# Fitting a minibinder to the strand edges of a TrmH methyltransferase

The surface this binder covers is made of short strands, with helices and loops around them. It belongs to a group 1 TrmH-family RNA methyltransferase from Archaeoglobales, and the sequence shown may be one domain of that protein.

Target: MISVYLVGLKIPENVGFVARVMKNFGFEKLYLYNCKVTTVSFKTASHARDILRNAVVLRKFDDILDHVNMLVGTTGVTAYSYERYIRKPIFTPEEFRNFLEGKKGEIAVAFGREDYGLFNEELELCHMLVSVPTNPEYPVMNVSHAVAVILYELSKGKYGLEDKTIVTAREIEKLVENFEKLMLETWYPRHRIERTKIALRRILGRSLITRRELAVLHGIVTKALTYIQHLKKG

Starting minibinder, 75 residues: MRERVIDFPKNPFVIDFPNGIMVERDGDKINIYVPPDADKKAVAKFKSALKKASKSLTIDEIFKLAKDAGLDDLL

Predicted structure:
């Protein structure tokens, strides 16, 4: 199931326009974080106002990780430098649809602020990044238009329903945290920790890893941590 | 009541209601902005209910909490 996650929208009309686009393409699940929602939002949503009424208001950006198996970030900027691990790899809407074809699970697609998009810290938590190809001389796109392009592409595909054997994105974060503990217990270069965490999230999230598979990985990391703690006690 | 944008939001959620009530949450901090004639007991009850919520709420659920606290229907 595909959901839309709006992050930091400051123009209430855009929230309503997104709801209309969602209804146009048959998508119903909306998450909101730090969005301005007013009566104008409901007016612009028109016959899609039920999507707004049922929208889940999140308290923190990363609360989305408890609701989905995979978080997909959108960005208007293609990679300017390979040294920016945050923005690689980037998928087109068509590549994203092809990746999801026939897959099960709960997938959120996040769209950021009208003026700024998603912040780097938010993109770091995403398991996949998607960018709408635009004219490089005028790359700025209204958020509702970006939603329309991506949801139109996704509407062409067929997707499986919920699969409770696939871990939540939060469960992935718990494994990433254990890997961080392991890295801190060794001579792993400290300056590489954050980019390693980003890589782990993306590998694990795109795999739509099952709870059984995640437990296998947890077992390895936990045994290593326990062994290190045992050696410290003498 | 006019819509309000906070100069330096530290990732709060903001909902601006038609009756002039605005709810702002920044982590554990909840600010509620009300018209001068608002029922202060109802506002305190609503703020308490929002703070006690252990899960993320839908917009409809937030409106229901406001109504249950004694505030007018917001839509």
């Amino acid at each position: 199931m595909i959901s839309v996650y709006l992050v930091g929208l400051k123009i209430p009309e855009n929230v309503g326009f997104v709801a209309r686009v969602m209804k146009n393409f048959g998508f119903e699940k909306l998450y909101l974080y730090n969005c301005k929602v007013t009566t104008v939002s409901f007016k612009t949503a028109s016959h899609a106002r039920d999507i707004l009424r049922n929208a889940v208001v999140l308290r923190k950006f990363d609360d989305i990780l408890d609701h989905v198996n995979m978080l997909v970030g959108t960005t208007g900027v293609t990679a300017y430098s390979y040294e920016r691990y945050i923005r690689k790899p980037i998928f087109t809407p068509e590549e994203f649809r092809n990746f999801l074809e026939g897959k099960k699970g709960e997938i959120a697609v996040a769209f950021g602020r009208e003026d700024y998009g998603l912040f780097n810290e938010e993109l770091e938590l995403c398991h996949m990044l998607v960018s709408v190809p635009t004219n490089p001389e005028y790359p700025v796109m209204n958020v509702s238009h970006a939603v329309a392009v991506i949801l139109y592409e996704l509407s062409k595909g067929k997707y499986g329903l919920e699969d409770k054997t696939i871990v939540t994105a939060r469960e992935i974060e718990k494994l990433v945290e254990n890997f961080e503990k392991l890295m801190l217990e060794t001579w792993y270069p400290r300056h590489r920790i954050e980019r390693t965490k980003i890589a782990l999230r993306r590998i694990l999230g795109r795999s739509l890893i099952t709870r059984r598979e995640l437990a296998v990985l947890h077992g390895i990391v936990t045994k290593a941590l326990t062994y290190i703690q045992h050696l410290k006690k003498g | 009541m006019r819509e309000r944008v906070i100069d330096f939001p530290k990732n709060p959620f903001v909902i601006d209601f038609p009756n002039g009530i605005m709810v702002e949450r920044d982590g554990d901090k909840i600010n509620i902005y009300v018209p001068p004639d608002a029922d202060k007991k109802a506002v305190a009850k609503f703020k308490s209910a929002l703070k006690k919520a252990s899960k993320s709420l839908t917009i409809d659920e937030i409106f229901k909490l406001a109504k249950d606290a004694g505030l007018d229907d917001l839509l």

Every structure and binding outcome here comes from prediction, and none has been measured. Each candidate carries one or more swaps in the binder and is compared with the template, the best design so far.

## The first strand and the approach to the second helix

Q: What does Asp16Ala/Leu57Ile/Ile59Arg do to the starting design?

A: Predicted affinity falls, and the template stays. In the template, binder Asp16 and Leu57 make backbone hydrogen bonds with target Val37 and Val57, while Ile59 rests against both valines and target Arg53. The candidate cannot be placed reliably. A positive charge in that largely greasy spot is a plausible cause, though the swaps are not separated.

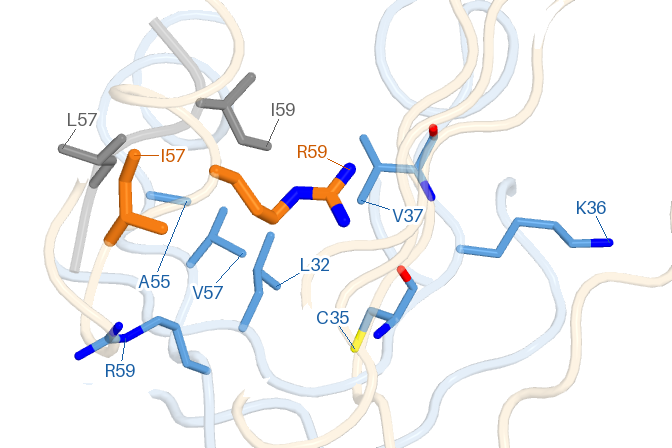
Ile59Arg and Leu57Ile overlaid on the template's pose near target Leu32, Val37 and Val57, with old side chains gray, new ones orange and target residues blue. The close-ups each come from a single predicted structure, whose polar contacts are dashed; only those that persist from model to model count as bonds in the text.

Q: How does the opposite charge at position 59 fare, in Arg4Trp/Ile59Glu?

A: The modelled interface deteriorates, and both swaps are dropped. Again no dependable pose emerges. Binder Arg4 has no steady contact to lose, so suspicion rests on Glu59: either charge would be costly to pull out of water and set among valines.

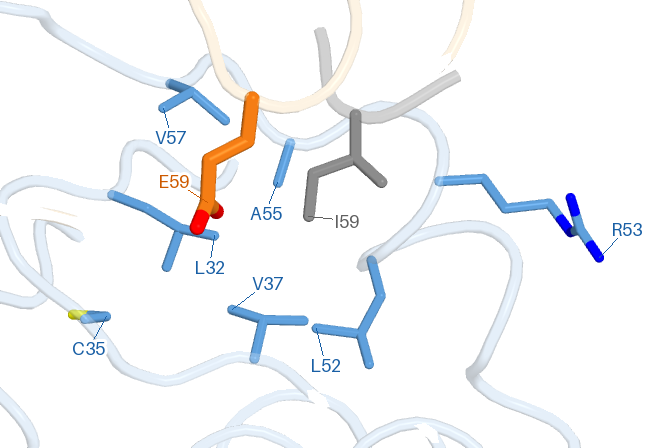
Ile59Glu overlaid on the template's pose, beside target Val37, Leu52, Arg53 and Val57.

Q: What follows from Phe13Met/Val14Ser/Lys40Glu?

A: Predicted affinity rises, and this becomes the template. In the first strand, Phe13 touches only target Val57, whereas flexible Met13 also reaches Leu32, Asn34 and Cys35. Ser14 turns a glancing contact into backbone hydrogen bonds with target Cys35 and Val37, as paired strands do. Binder Ile59 loses target Val57, and position 40 makes no steady contact either way. The strand swaps probably matter most, but neither is isolated.

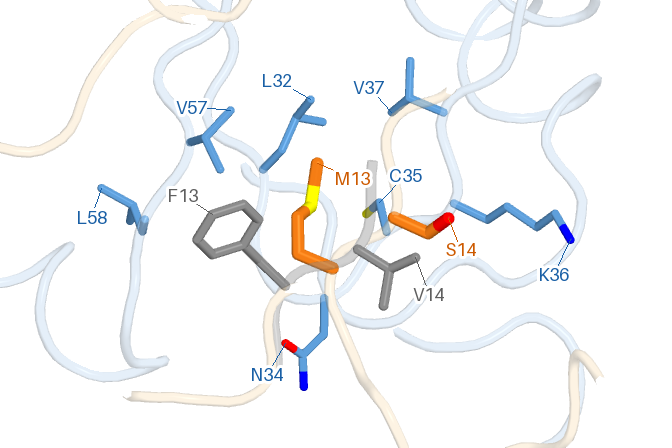
Phe13Met and Val14Ser with target Leu32, Asn34, Cys35, Val37 and Val57.

Q: And three loop swaps, Asp7Val/Pro9Ile/Leu57Lys?

A: The modelled interface deteriorates, so the template holds. Two previously idle positions engage: Val7 brushes the target and Ile9 bonds to the backbone of target Thr39. Lys57 keeps the backbone bond with target Val57. However, the binder shifts, Met13 loses target Leu32 and Asn34, and binder Asn11 loses its bond to Asn34. The new contacts seem to displace more useful ones.

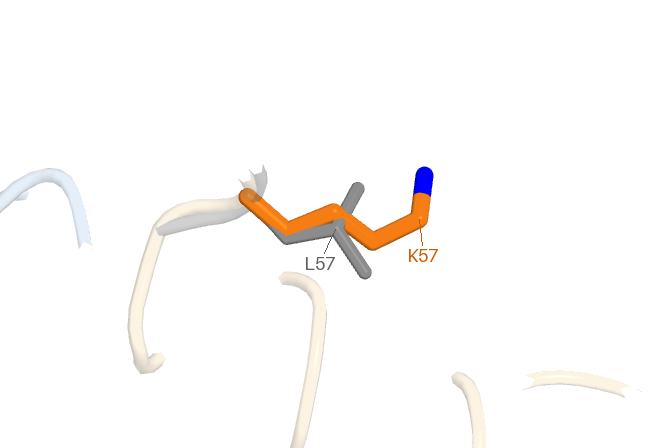
Leu57Lys, with no target residue near enough to draw.

Q: What happens with Asp16Glu/Phe63Glu, in the first strand and second helix?

A: The modelled interface improves, and both swaps carry forward. Glu16 keeps the backbone bond to target Val37 and the contact with Thr38. Phe63 lies against target Phe42 and Arg53, yet Glu63 finds no steady partner, and binder Glu3 now approaches the like charge of target Glu83. These contacts do not explain the gain.

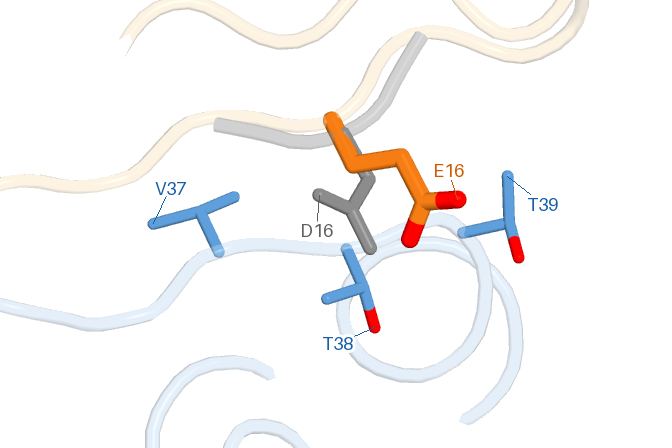
Asp16Glu beside target Val37, Thr38 and Thr39.

Q: Where does Glu3Trp/Ile15Glu take the design?

A: Predicted affinity falls sharply, and the candidate is discarded. Trp3 removes the charge near target Glu83, but no reliable pose remains. Binder Ile15 only grazes target Val37 and Val57; even so, a carboxylate there may disturb the strand's hydrophobic surroundings. The bulky tryptophan could also contribute.

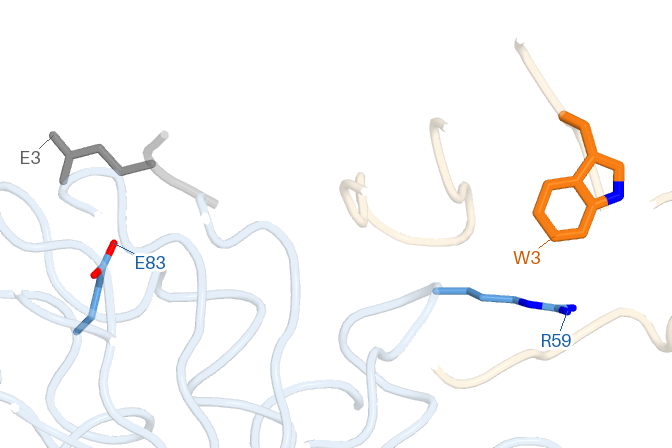
Glu3Trp overlaid on the template's pose, with target Arg59 and Glu83.

Q: What does Pro9Ile do on its own?

A: Predicted affinity falls, so proline stays. Ile9 reaches target Phe119, where proline has no steady contact, while binder Phe8 leaves target Tyr116 and binder Glu3 moves away from target Glu83. Proline's rigidity may serve this loop better than the added packing does.

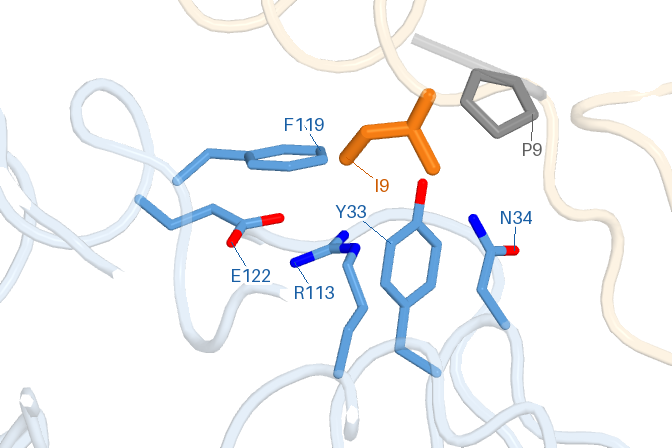
Pro9Ile near target Tyr33, Arg113 and Phe119, with the old binder overlaid on the new pose.

## The second strand and the flanking loops

Q: What comes of Arg25Ile/Leu50Ile, in the second strand and first helix?

A: The modelled interface improves greatly, giving a new template. Binder Arg25 holds a positive charge close to target Arg59; Ile25 keeps the packing without that charge. Ile50 makes a backbone hydrogen bond to the same arginine, which Leu50 hardly reaches, while binder Ala53 loses its own. Relief of repulsion is a likely reason, although the swaps arrive together.

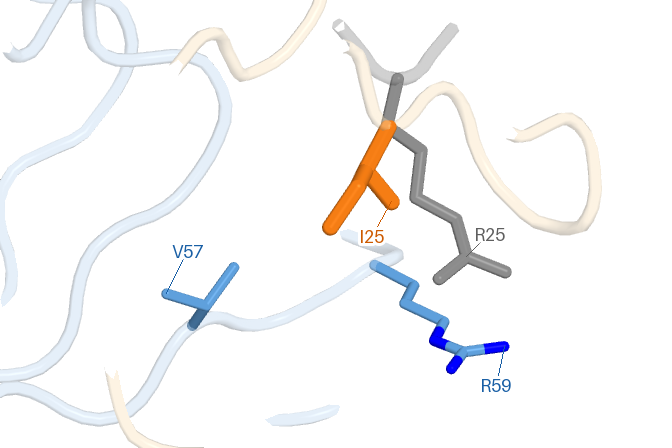
Arg25Ile with target Val57 and Arg59.

Q: How does Pro12Gly, just before the first strand, turn out?

A: The modelled interface deteriorates, and glycine is not kept. Gly12 gains a backbone bond to target Asn34, which proline only skims, and Met13 reaches target Val37. But binder Asn11 and Met13 lose their bonds to Asn34, and Asn11 leaves target Lys10. Glycine's freedom may loosen its neighbours.

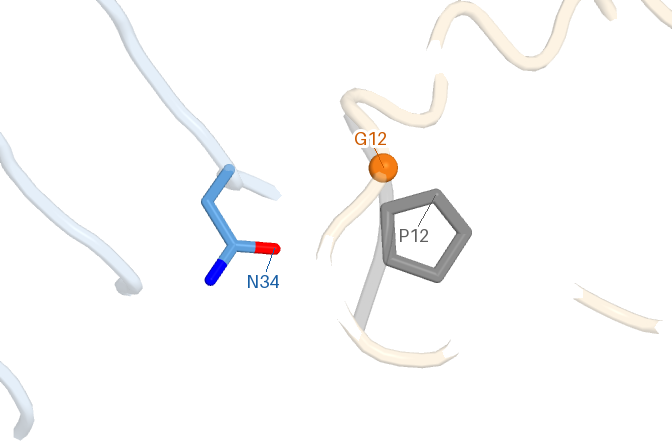
Pro12Gly next to target Asn34.

Q: What about Glu3Lys/Gly27Tyr, both in loops?

A: Predicted affinity falls, leaving the template unchanged. Position 3 has no steady contact before or after. Gly27 bonds backbone to backbone with target Arg59, and Tyr27 trades that for packing against target Lys60. The bond may need a backbone shape that glycine adopts more easily.

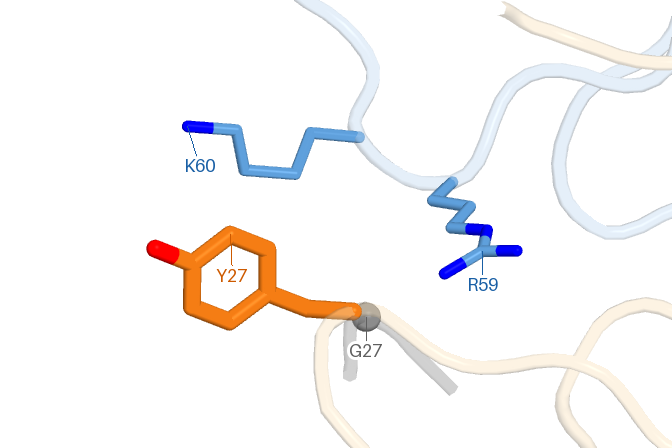
Gly27Tyr with target Arg59 and Lys60.

Q: Which way does Asn11Asp/Pro12Ala/Ser56Pro go?

A: Predicted affinity rises, and all three join the template. Ser56 hydrogen-bonds to target His67, whereas the Pro56 ring nestles against target Val56, Leu58 and His67, a patch that seems suited to a nonpolar partner. Asp11 keeps the backbone bond to target Asn34 but stops touching target Lys10, which now bonds with Ala12. Position 12 evidently can do without proline in this combination, though no single swap can take the credit.

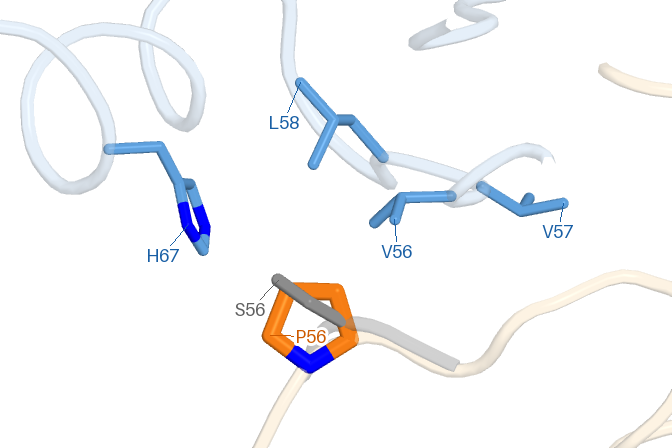
Ser56Pro with target Val56, Val57, Leu58 and His67.

## The paired strands and their surroundings

Q: What does the charge reversal Glu16Lys do?

A: The modelled interface deteriorates, so Glu16 remains. Both residues bond to the backbone of target Val37 and touch Thr38. Elsewhere, binder Glu63 gains a salt bridge to target Arg53, and Asp11 loses its bond to target Asn34. An acid may suit this lysine- and arginine-bearing face better, but the local contacts show no cause.

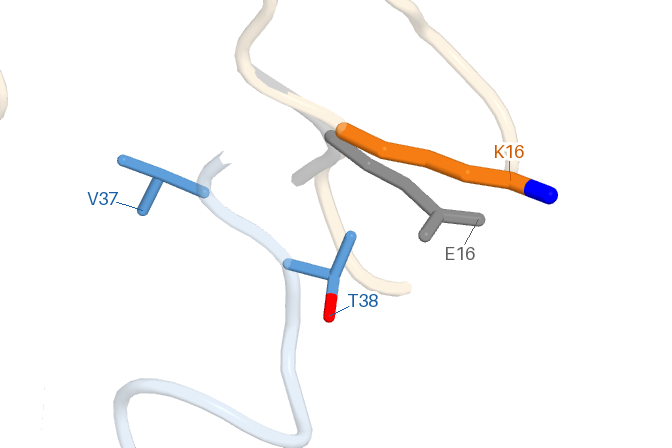
Glu16Lys beside target Val37 and Thr38.

Q: How does Ile15Leu/Leu57Val compare?

A: Predicted affinity falls, and neither swap is retained. Leu15 meets target Val37 more fully than isoleucine does, but binder Ile59 loses that same valine. Position 57 keeps its backbone bond to target Val57. Leu15 may be crowding out Ile59, though the other swap could matter too.

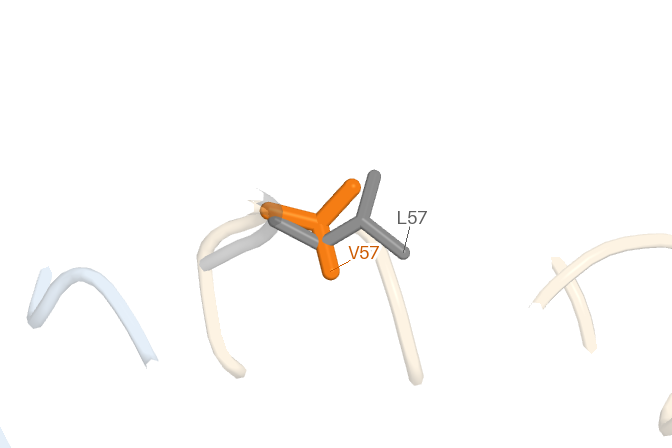
Leu57Val, with no target residue within drawing range.

Q: What is the effect of Met13Val/Pro18Gln/Ile59Tyr?

A: The modelled interface deteriorates severely, and the template stands. In the template, Met13 spans target Leu32, Asn34, Cys35 and Val57, Pro18 touches target Thr39, and Ile59 touches target Val37. The candidate has no trustworthy pose. Valine may be too short and tyrosine too large, but their effects cannot be separated from that of Gln18.

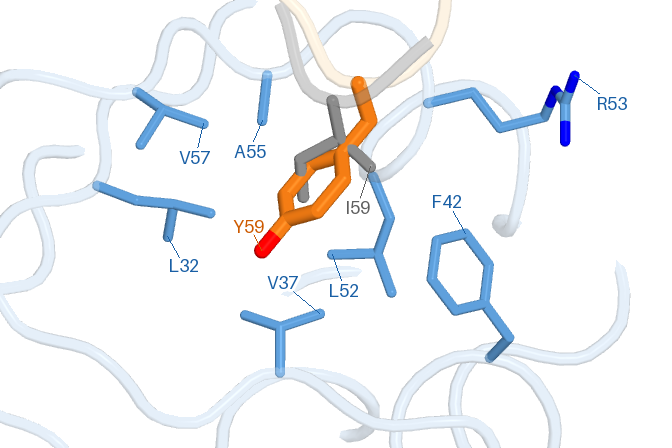
Ile59Tyr overlaid on the template's pose, among target Val37, Phe42, Leu52 and Arg53.

Q: And Ile21Leu alone, in the second strand?

A: Predicted affinity rises, and Leu21 enters the template. Neither side chain touches the target steadily, so the contacts offer no explanation. An adjustment in the binder's own packing is one possibility.

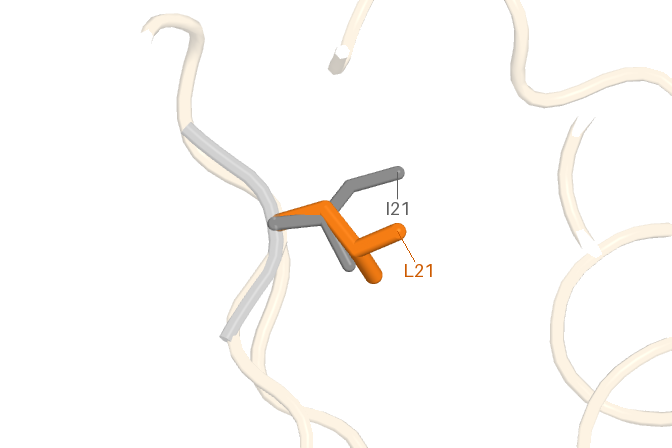
Ile21Leu, with no target residue close enough to show.

Q: What results from Arg2Leu/Ile15Val/Ile59Met?

A: The modelled interface deteriorates, and the candidate is set aside. Met59 keeps target Val37 and Arg53 and adds Leu32, Phe42, Leu52 and Val57. Yet its backbone bond to Arg53 disappears, and binder Thr58 loses target Val56. Val15 remains marginal, and position 2 stays unengaged. Broader packing may come at the expense of backbone fit, although methionine is not tested alone.

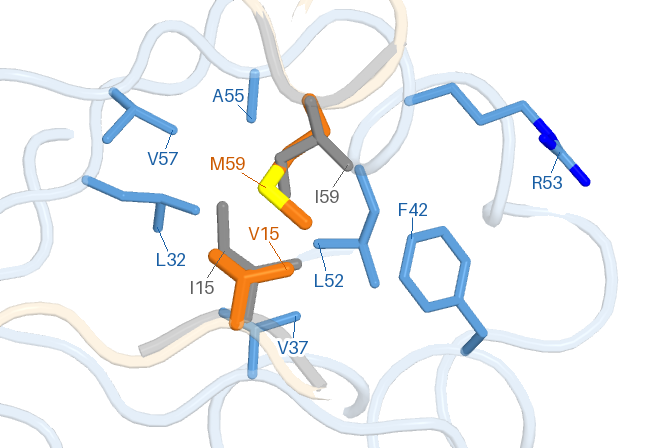
Ile59Met and Ile15Val with target Leu32, Val37, Phe42, Arg53 and Val57.

## The loop leading into the first strand

Q: How does Asp11Tyr/Met13Val fare?

A: Predicted affinity falls steeply, and both swaps are rejected. Tyr11 keeps the backbone bond to target Asn34 but forfeits the salt bridge that Asp11 now makes with target Arg113. Val13 touches only target Val57, losing Leu32, Asn34 and Cys35. New contacts from binder Ile6 and Ala12 do not compensate. Lost charge pairing and lost reach are both plausible causes.

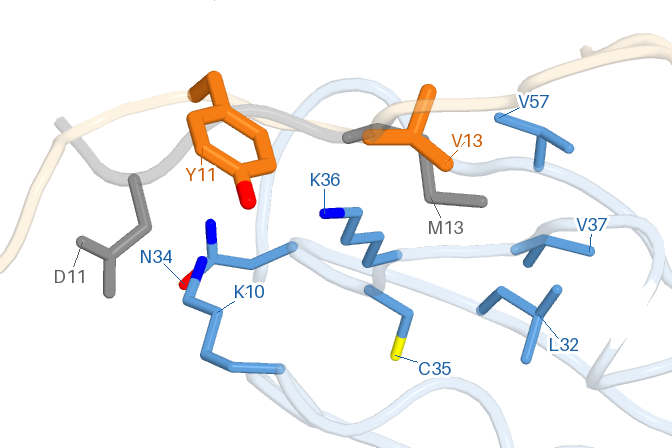
Met13Val and Asp11Tyr with target Lys10, Leu32, Asn34, Cys35 and Val57.

Q: What does Arg4Gln/Phe8Ile do?

A: Predicted affinity stays about level, and the template is kept. Position 4 has no steady contact in either form. Phe8 leans on target Phe119 and Ile8 does not, which suggests that this aromatic contact adds little.

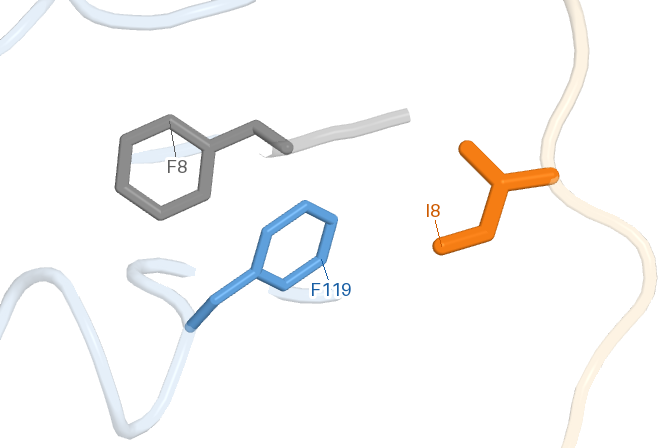
Phe8Ile near target Phe119, with the old binder overlaid on the new pose.

## The whole interface

The best design is the template that Ile21Leu completes, with a confidently modelled interface and predicted affinity far above the start. It carries Asn11Asp/Pro12Ala/Phe13Met/Val14Ser/Asp16Glu/Ile21Leu/Arg25Ile/Lys40Glu/Leu50Ile/Ser56Pro/Phe63Glu.

Final sequence: MRERVIDFPKDAMSIEFPNGLMVEIDGDKINIYVPPDADEKAVAKFKSAIKKASKPLTIDEIEKLAKDAGLDDLL

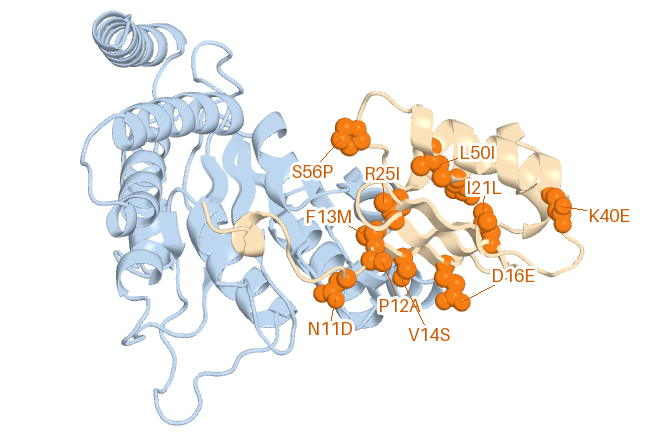
The final complex, with the target pale blue, the binder pale orange and side chains that differ from the start as orange spheres.

The predictions favor backbone pairing along two stretches: binder Ser14 and Glu16 with target Cys35 and Val37, and binder Leu57, Ile59 and Asp60 with target Val57, Ala55 and Arg53. Around these, they favor nonpolar side chains of fitting shape: a long, flexible methionine at 13, isoleucine at 59 against target Val37, and proline at 56 against target Leu58 and His67.

They also favor matching the target's arginines, with binder Asp11 facing Arg113, binder Asp60 and Glu63 facing Arg53, and uncharged Ile25 beside Arg59. Away from direct contact, leucine is preferred at 21.

Single swaps argue against isoleucine at 9, glycine at 12 and lysine at 16. With less certainty, since the swaps come in groups, the predictions advise against charge or extra bulk at 59, shortening Met13, removing the acid at 11, and replacing binder Ile15, Gly27 or Leu57.